Engineer: The target is the regulatory protein RecX from the Bacteroidota/Chlorobiota group: MMPFFISMNKIVNIRLKNENYAIIDFESGPSLTVPKMLVYEMGLRKGDELPEEAITALKIENDLHSCENKALDYLARRLHSSMELRRKLMQKGFPKETIEQIVVKMRSLKYLDDRKYAELLVNESINLRHEGTQKIRARLMEKGISKEIIQEVLSIGEVASFEDENIKLIADKKLFTLKKRFTDMKAVTQKLTAYLLSKGFSYQTIRNYLRNTDQDSDLDGD

The starting minibinder is: MADSREVAERLKKFLEEHAEELEEIYGPRTFEQFQKLFRILERGGDDELIRILFEALRRELRRR

Predicted complex (target, then binder):
Amino acid sequence: MMPFFISMNKIVNIRLKNENYAIIDFESGPSLTVPKMLVYEMGLRKGDELPEEAITALKIENDLHSCENKALDYLARRLHSSMELRRKLMQKGFPKETIEQIVVKMRSLKYLDDRKYAELLVNESINLRHEGTQKIRARLMEKGISKEIIQEVLSIGEVASFEDENIKLIADKKLFTLKKRFTDMKAVTQKLTAYLLSKGFSYQTIRNYLRNTDQDSDLDGD
Amino acid sequence: MADSREVAERLKKFLEEHAEELEEIYGPRTFEQFQKLFRILERGGDDELIRILFEALRRELRRR
Repeated sequence: MMPFFISMNKIVNIRLKNENYAIIDFESGPSLTVPKMLVYEMGLRKGDELPEEAITALKIENDLHSCENKALDYLARRLHSSMELRRKLMQKGFPKETIEQIVVKMRSLKYLDDRKYAELLVNESINLRHEGTQKIRARLMEKGISKEIIQEVLSIGEVASFEDENIKLIADKKLFTLKKRFTDMKAVTQKLTAYLLSKGFSYQTIRNYLRNTDQDSDLDGD
Repeated sequence: MADSREVAERLKKFLEEHAEELEEIYGPRTFEQFQKLFRILERGGDDELIRILFEALRRELRRR
């Protein structure tokens, strides 16, 4: 396990990639893409020999810089969960260690905030999508939100109270549509129940809706 | 543990203290490029990379 700290590698070429980047070709091993400014700052030239440890440090620094720029590009467009950003950066081919450092940095800078992300997702699910708690929980889990944050955001702001109101909004509309197509109220109720389950409402919430809807219909029968 | 300033300051002192030995091992041009790399890493706050470089240089001196 003795390290190879005196192993040197020779720069055999430095070539332009584009207006901002250069490629360093070494006598052995893979080429390294670096910012042009780094070449000038270090004074790198064809024929220079660098220890492998320095080449490794340059590669990791460039991966960190590129990964950070890409993360900032994603986050400038919209908020992401930590897992969502991690997945996108992995798809771009960044090393796992690099990605984890950038995710930690983005959290420290407040550009990632899983609690705020979860709060916004819950608000959208309740107020725009009119979904039940079970589907909201599944969405949060899919986005990698921790169990602790999920528990907190679903217990705040009377989410259970919104479920009873939300079911009425979408169930009344669906019931109206089903009654146009089917005359058998048993079939209508069965299809409505399946629909509401798919939207994330609990059996208890669905039962309460059905009881209240029957009661309201009775009141209309003057 | 050690904050980024402390790690960077320790490496800076190490490079100054052992400059002649490190120049002899790597040559003056390569040693100068090490110093420039250190400044780049310090400016970026890359403590883990500074620590890796520091450990490699310490091991090289211990071999002597």

Analyst: Every structure and every effect on binding here is a computational prediction, not a measurement.

Engineer: The first step is Leu49Ile, in the binder's third helix, where leucine touches the target's Ile60 and Glu61. What happens?

Analyst: Predicted binding is about the same, so the starting design stays the running best. Isoleucine keeps both neighbours and also reaches the target's Ala57, to no evident benefit.

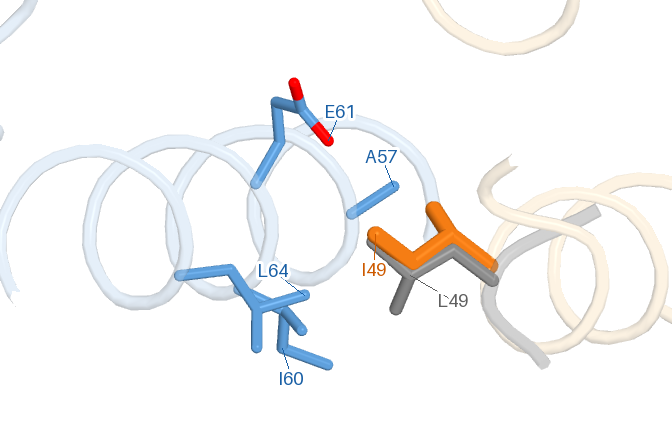
Leu49Ile, with the old side chain gray, the new one orange, and the target's Ala57, Ile60, Glu61 and Leu64 blue. Dashes in these pictures mark polar contacts in a single prediction; the description keeps to bonds found in a majority of the models.

Engineer: What about Leu49Val, replacing the same leucine?

Analyst: This is expected to be a stronger binder and becomes the running best. Valine meets the target's Ala57 and Ile60 and leaves Glu61. The binder's Ile40, Asp46 and Glu48 gain contact with the target's Leu38, Glu61 and Gln101, respectively, so the smaller side chain may let the helices settle closer.

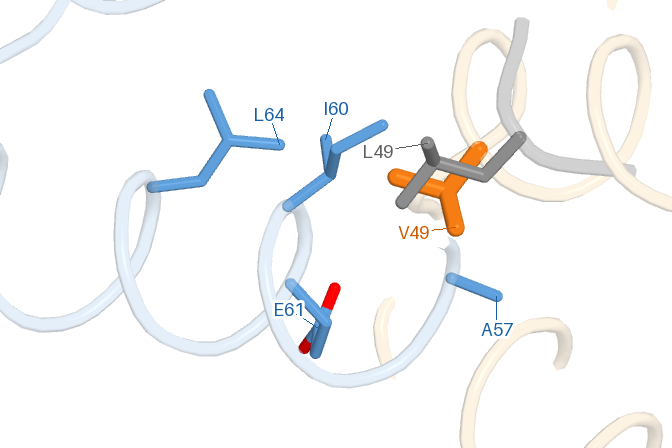
Leu49Val beside the target's Ala57, Ile60, Glu61 and Leu64.

Engineer: Tyr26, in the binder's first helix, lies against the target's Ile6 and Pro51 and hydrogen-bonds to Glu53. How does Tyr26Gln fare?

Analyst: It is predicted to bind far more weakly and is dropped. The variant cannot be placed reliably on the target. Glutamine can form hydrogen bonds, but probably cannot replace the ring's broad surface and reach.

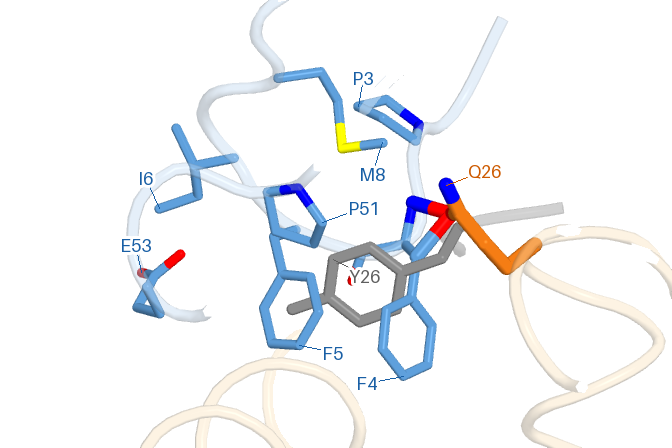
Tyr26Gln with target residues including Ile6, Met8, Pro51 and Glu53.

Engineer: And Leu53Arg, where the binder's third helix rests on the target's Glu53?

Analyst: A much weaker binder is expected, so leucine stays. No dependable binding arrangement emerges. Although arginine could in principle pair with the glutamate, a long, charged side chain may disrupt the packing that leucine provides.

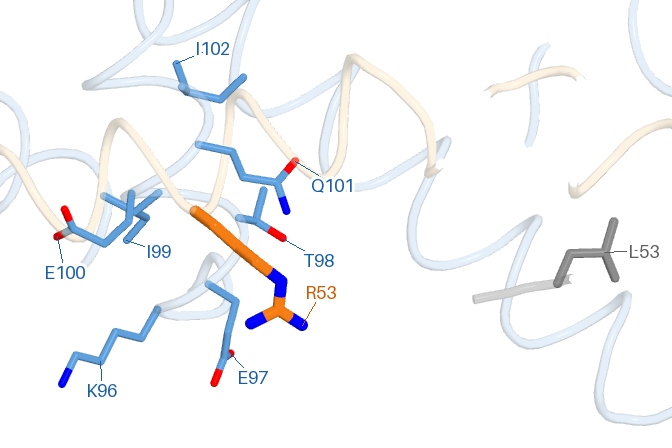
Leu53Arg laid onto the earlier design's pose, with the target's Lys96 through Ile102.

Engineer: Near the binder's end, Arg63 only grazes the target's Phe4 and Phe5. What does Arg63Gln do?

Analyst: It leaves predicted binding essentially unchanged and is not kept. Glutamine has no lasting contact with the target, which suggests that the original one contributes little.

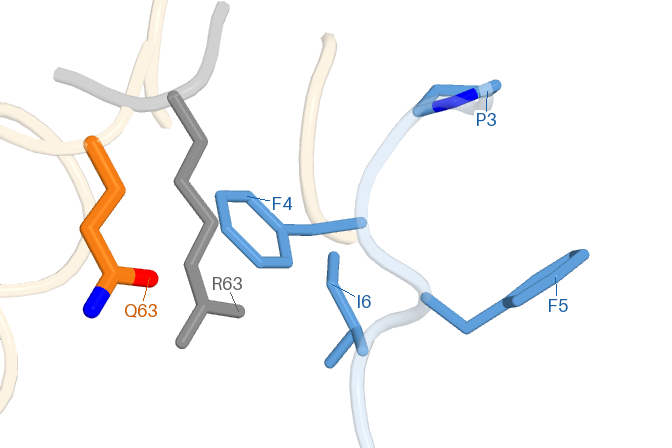
Arg63Gln with the target's Pro3, Phe4, Phe5 and Ile6.

Engineer: Leu37, in the binder's second helix, sits among the target's Met42, Ala54 and Leu58. How about Leu37Met?

Analyst: The variant is predicted to bind more weakly, and leucine is retained. Methionine touches the same residues. Elsewhere some contacts appear, while the binder's Glu48 loses the target's Gln101. These shifts do not clearly explain the result, though this hydrophobic patch may prefer a branched, less flexible side chain.

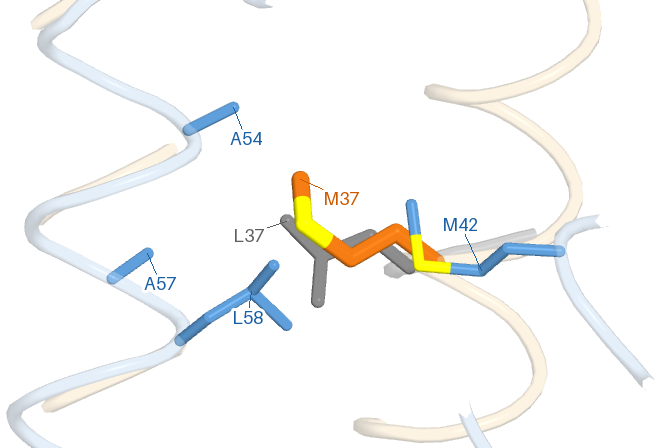
Leu37Met among the target's Met42, Ala54, Ala57 and Leu58.

Engineer: Next is Asp46Arg+Glu48Arg. The binder's Asp46, in a loop, lies against the target's similarly charged Glu61, and its Glu48, in the third helix, touches the target's Gln101. What follows?

Analyst: The pair is predicted to bind more tightly, and both mutations join the running best. Arg46 forms salt bridges with the target's Glu61 and Glu68 and touches Leu64, though it also nears the positive Lys105. Arg48 pairs with the target's Glu97, and the binder's Ile40 trades the target's Met42 for Glu41. Turning repulsion into attraction on this acidic surface is a plausible cause, but neither mutation can be credited alone.

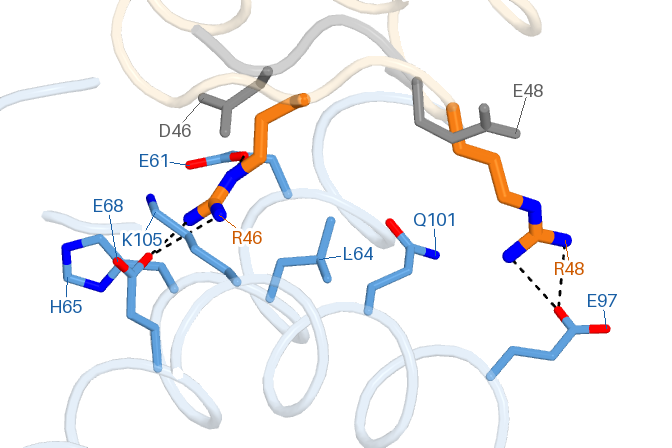
Asp46Arg+Glu48Arg with target residues including Glu61, Leu64, Glu68, Glu97, Gln101 and Lys105.

Engineer: Arg59, in the binder's third helix, has no stable partner on the target. What comes of Arg59Glu?

Analyst: Expected affinity hardly moves, and the running best stands. Glutamate finds no partner either, so the reversed charge is probably too distant to matter.

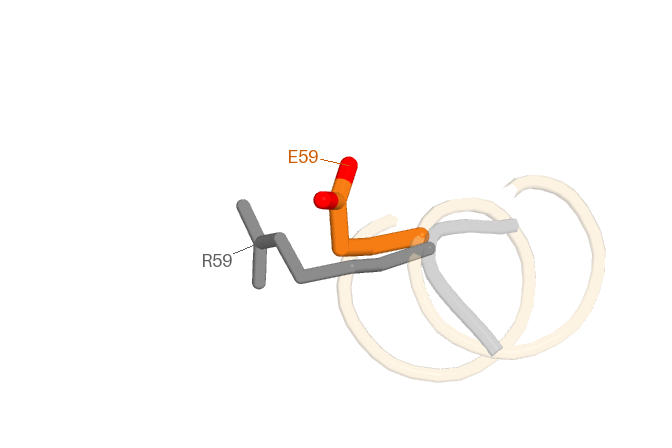
Arg59Glu, with no target residue close enough to draw.

Engineer: Back at the binder's Tyr26, which meets the target's Ile6, Pro51 and Glu53, what about Tyr26Lys?

Analyst: That is expected to be a far weaker binder and is discarded. Its position on the target is uncertain. Any attraction between lysine and that glutamate apparently cannot make up for losing tyrosine.

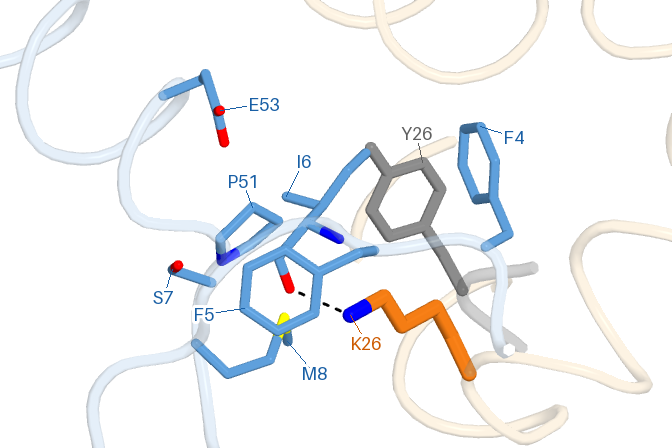
Tyr26Lys with target residues including Ile6, Met8, Pro51 and Glu53.

Engineer: Leu57Met changes a residue in the binder's third helix that makes no consistent target contact. What is the result?

Analyst: Tighter binding is predicted, making this the running best. Methionine does not engage the target either, but the binder's Leu53, a helical turn away, now touches the target's Ala57. The effect may be indirect, through adjusted packing within the binder.

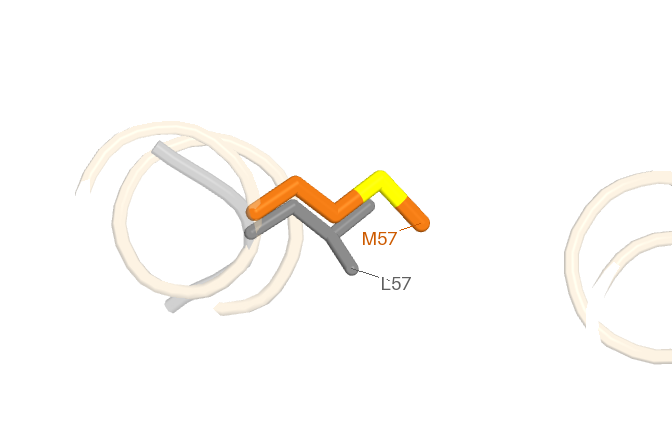
Leu57Met, with no target residue near enough to show.

Engineer: Gly44 ends the binder's second helix, with a backbone hydrogen bond to the target's Lys105. How does Gly44Lys do?

Analyst: It is expected to be a stronger binder and is carried forward. The backbone bond survives, while lysine adds a salt bridge to the target's Glu61 and a hydrogen bond to its His65. The gain likely comes from reaching polar partners that glycine, lacking a side chain, cannot.

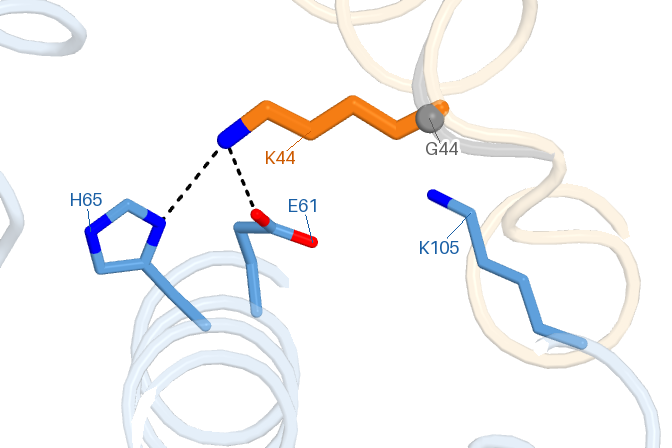
Gly44Lys with the target's Glu61, His65 and Lys105.

Engineer: And Glu42Lys, nearby in that binder helix, where glutamate has no regular contact with the target?

Analyst: The prediction is for similar binding, so glutamate stays. Lysine is equally unengaged, suggesting that added positive charge needs a partner within reach.

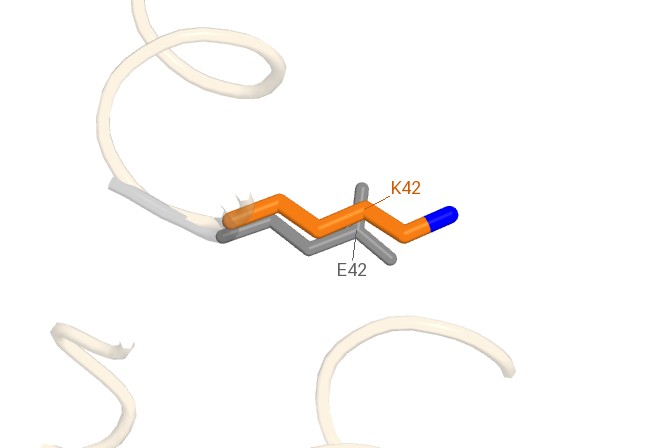
Glu42Lys, with no target residue within drawing distance.

Engineer: The binder's Ile40, also in the second helix, now leans on the target's Glu41. What does Ile40Met bring?

Analyst: It is predicted to bind much more weakly and is set aside. Methionine touches the target's Leu38 instead. The binder's Gln33 and Lys36 gain contacts, but its Tyr26 and Phe34 both lose the target's Glu53, including the tyrosine's hydrogen bond. The longer side chain may shift the binder enough to loosen a distant part of the interface.

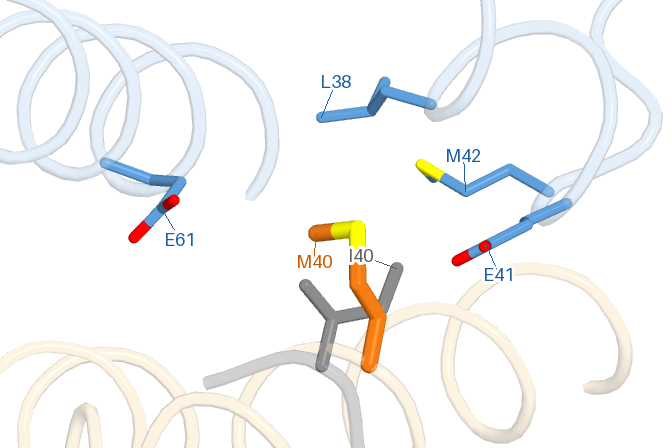
Ile40Met with the target's Leu38, Glu41, Met42 and Glu61.

Engineer: How about Ala2Glu+Thr30Ala? The binder's Ala2, in its opening loop, has no settled target contact. Its Thr30, in the second helix, touches the target's Pro51 and hydrogen-bonds to the backbone of Glu49.

Analyst: Together they are expected to give a weaker binder, and neither is kept. Ala30 still touches the proline but loses the hydrogen bond, while Glu2 finds no partner. The missing hydroxyl is the likelier cause, although this step does not separate the mutations.

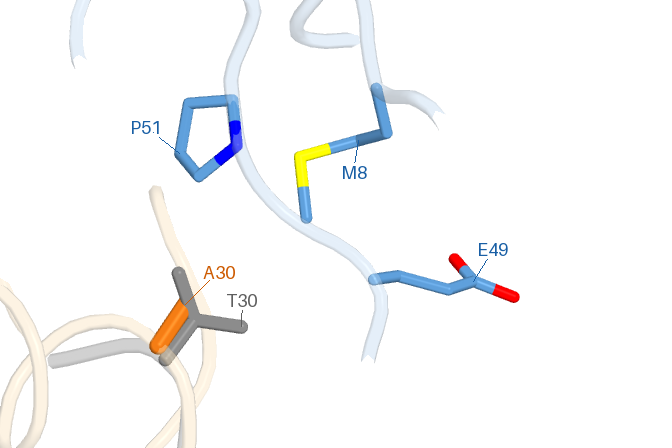
Thr30Ala with the target's Met8, Glu49 and Pro51.

Engineer: Arg64, the binder's terminal residue, has no persistent contact with the target. What happens with Arg64Ala?

Analyst: Modelled binding is about level, and the running best is unchanged. Alanine also stays unengaged, as fits a tail outside the interface.

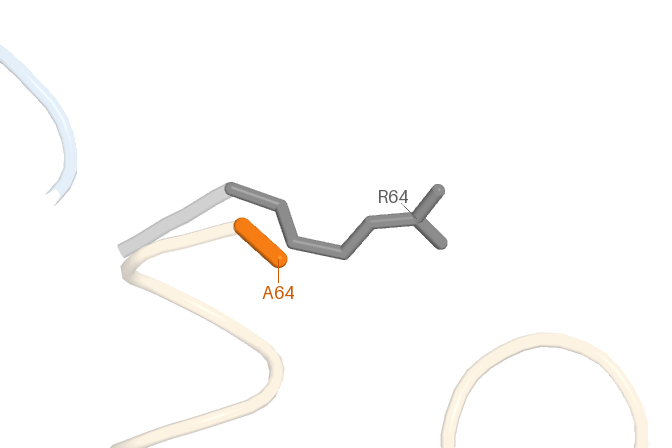
Arg64Ala, with no target residue close enough to appear.

Engineer: Phe34, in the binder's second helix, covers the target's Pro51, Glu53 and Ala54. What about Phe34Ile?

Analyst: It is predicted to bind about as tightly, so phenylalanine remains. Isoleucine keeps only Pro51. The binder's Leu37 picks up the target's Ala54, while its Leu53 loses the target's Ala57. Neighbouring packing may compensate for a smaller hydrophobic residue.

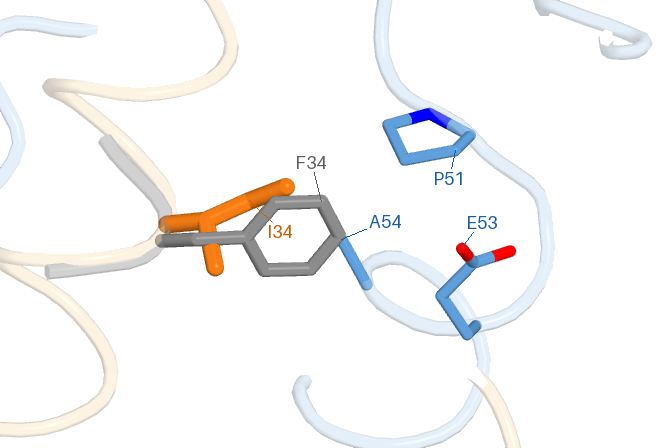
Phe34Ile with the target's Pro51, Glu53 and Ala54.

Engineer: The binder's Tyr26 currently rests against the target's Ile6, Pro51 and Glu53, still hydrogen-bonded to the glutamate. How does Tyr26Ile compare?

Analyst: Far weaker binding is predicted, and tyrosine stays. Isoleucine reaches only Ile6, and the binder's Phe34 also loses the target's Glu53. Taken with glutamine and lysine, this suggests that neither polarity nor hydrophobicity alone is enough at a site where tyrosine offers both.

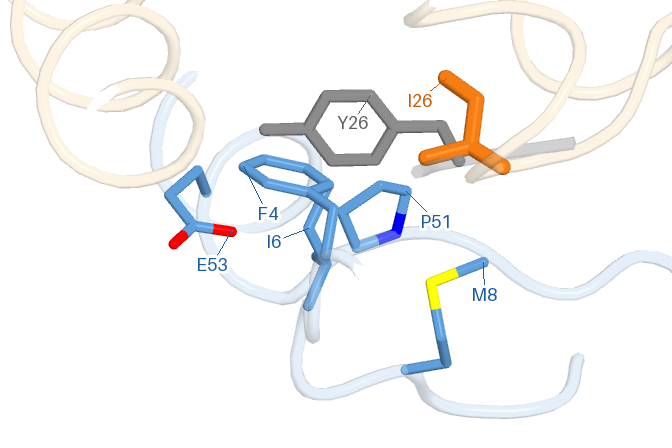
Tyr26Ile with the target's Phe4, Ile6, Met8, Pro51 and Glu53.

Engineer: And Phe34Arg, replacing the binder's ring over the target's Pro51, Glu53 and Ala54?

Analyst: This is expected to be a much weaker binder and is not adopted. The prediction yields no trustworthy placement. Since isoleucine is tolerated, the trouble is probably burying a charge against proline and alanine, more than losing the ring.

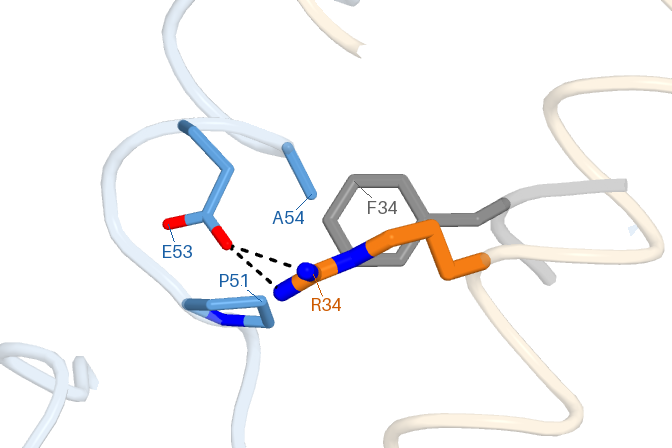
Phe34Arg with the target's Pro51, Glu53 and Ala54.

Engineer: Which design is best overall?

Analyst: The one carrying Gly44Lys+Asp46Arg+Glu48Arg+Leu49Val+Leu57Met. It is predicted to bind far more tightly than the start, with a confidently modelled interface. Its sequence is: MADSREVAERLKKFLEEHAEELEEIYGPRTFEQFQKLFRILERKGRDRVIRILFEAMRRELRRR

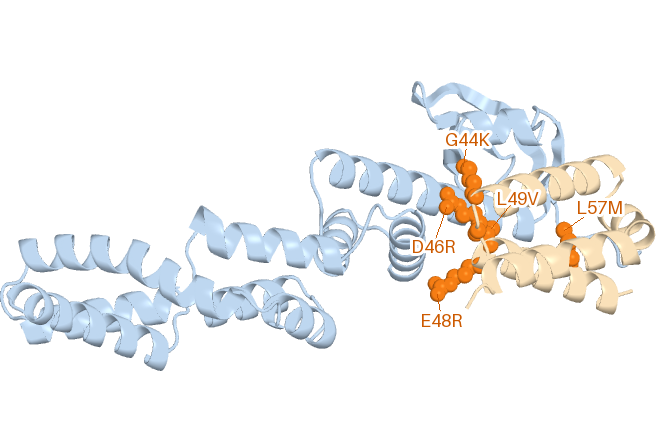
The whole final complex, with the target pale blue, the binder pale orange and side chains that differ from the start as orange spheres.

Engineer: So what does this target want from a binder?

Analyst: Around the target's Ile6, Pro51, Glu53 and Ala54, the predictions favor tyrosine at binder position 26, a hydrophobic residue at 34, leucine at 53 and probably a hydrogen-bonding threonine at 30. They prefer the binder's branched Leu37 and Ile40 to methionine, and a compact Val49 against the target's Ala57 and Ile60. Methionine is favored at binder position 57, apparently indirectly. The binder's Arg29 and Gln33 also bond to the target's Gly43 and Asp48, and its Arg43 to the target's Glu41, though no step tests them.

Facing the target's acidic Glu61 and Glu68, the predictions favor long, positive side chains at binder positions 44 and 46. The evidence for Arg46 is shared with Arg48, which in the final design touches the target's Gln101 and no longer pairs with Glu97. Charge changes at binder positions 42, 59, 63 and 64 make little predicted difference. Above all, the predictions argue against replacing the binder's Tyr26, putting arginine at 34 or 53, or putting methionine at 40.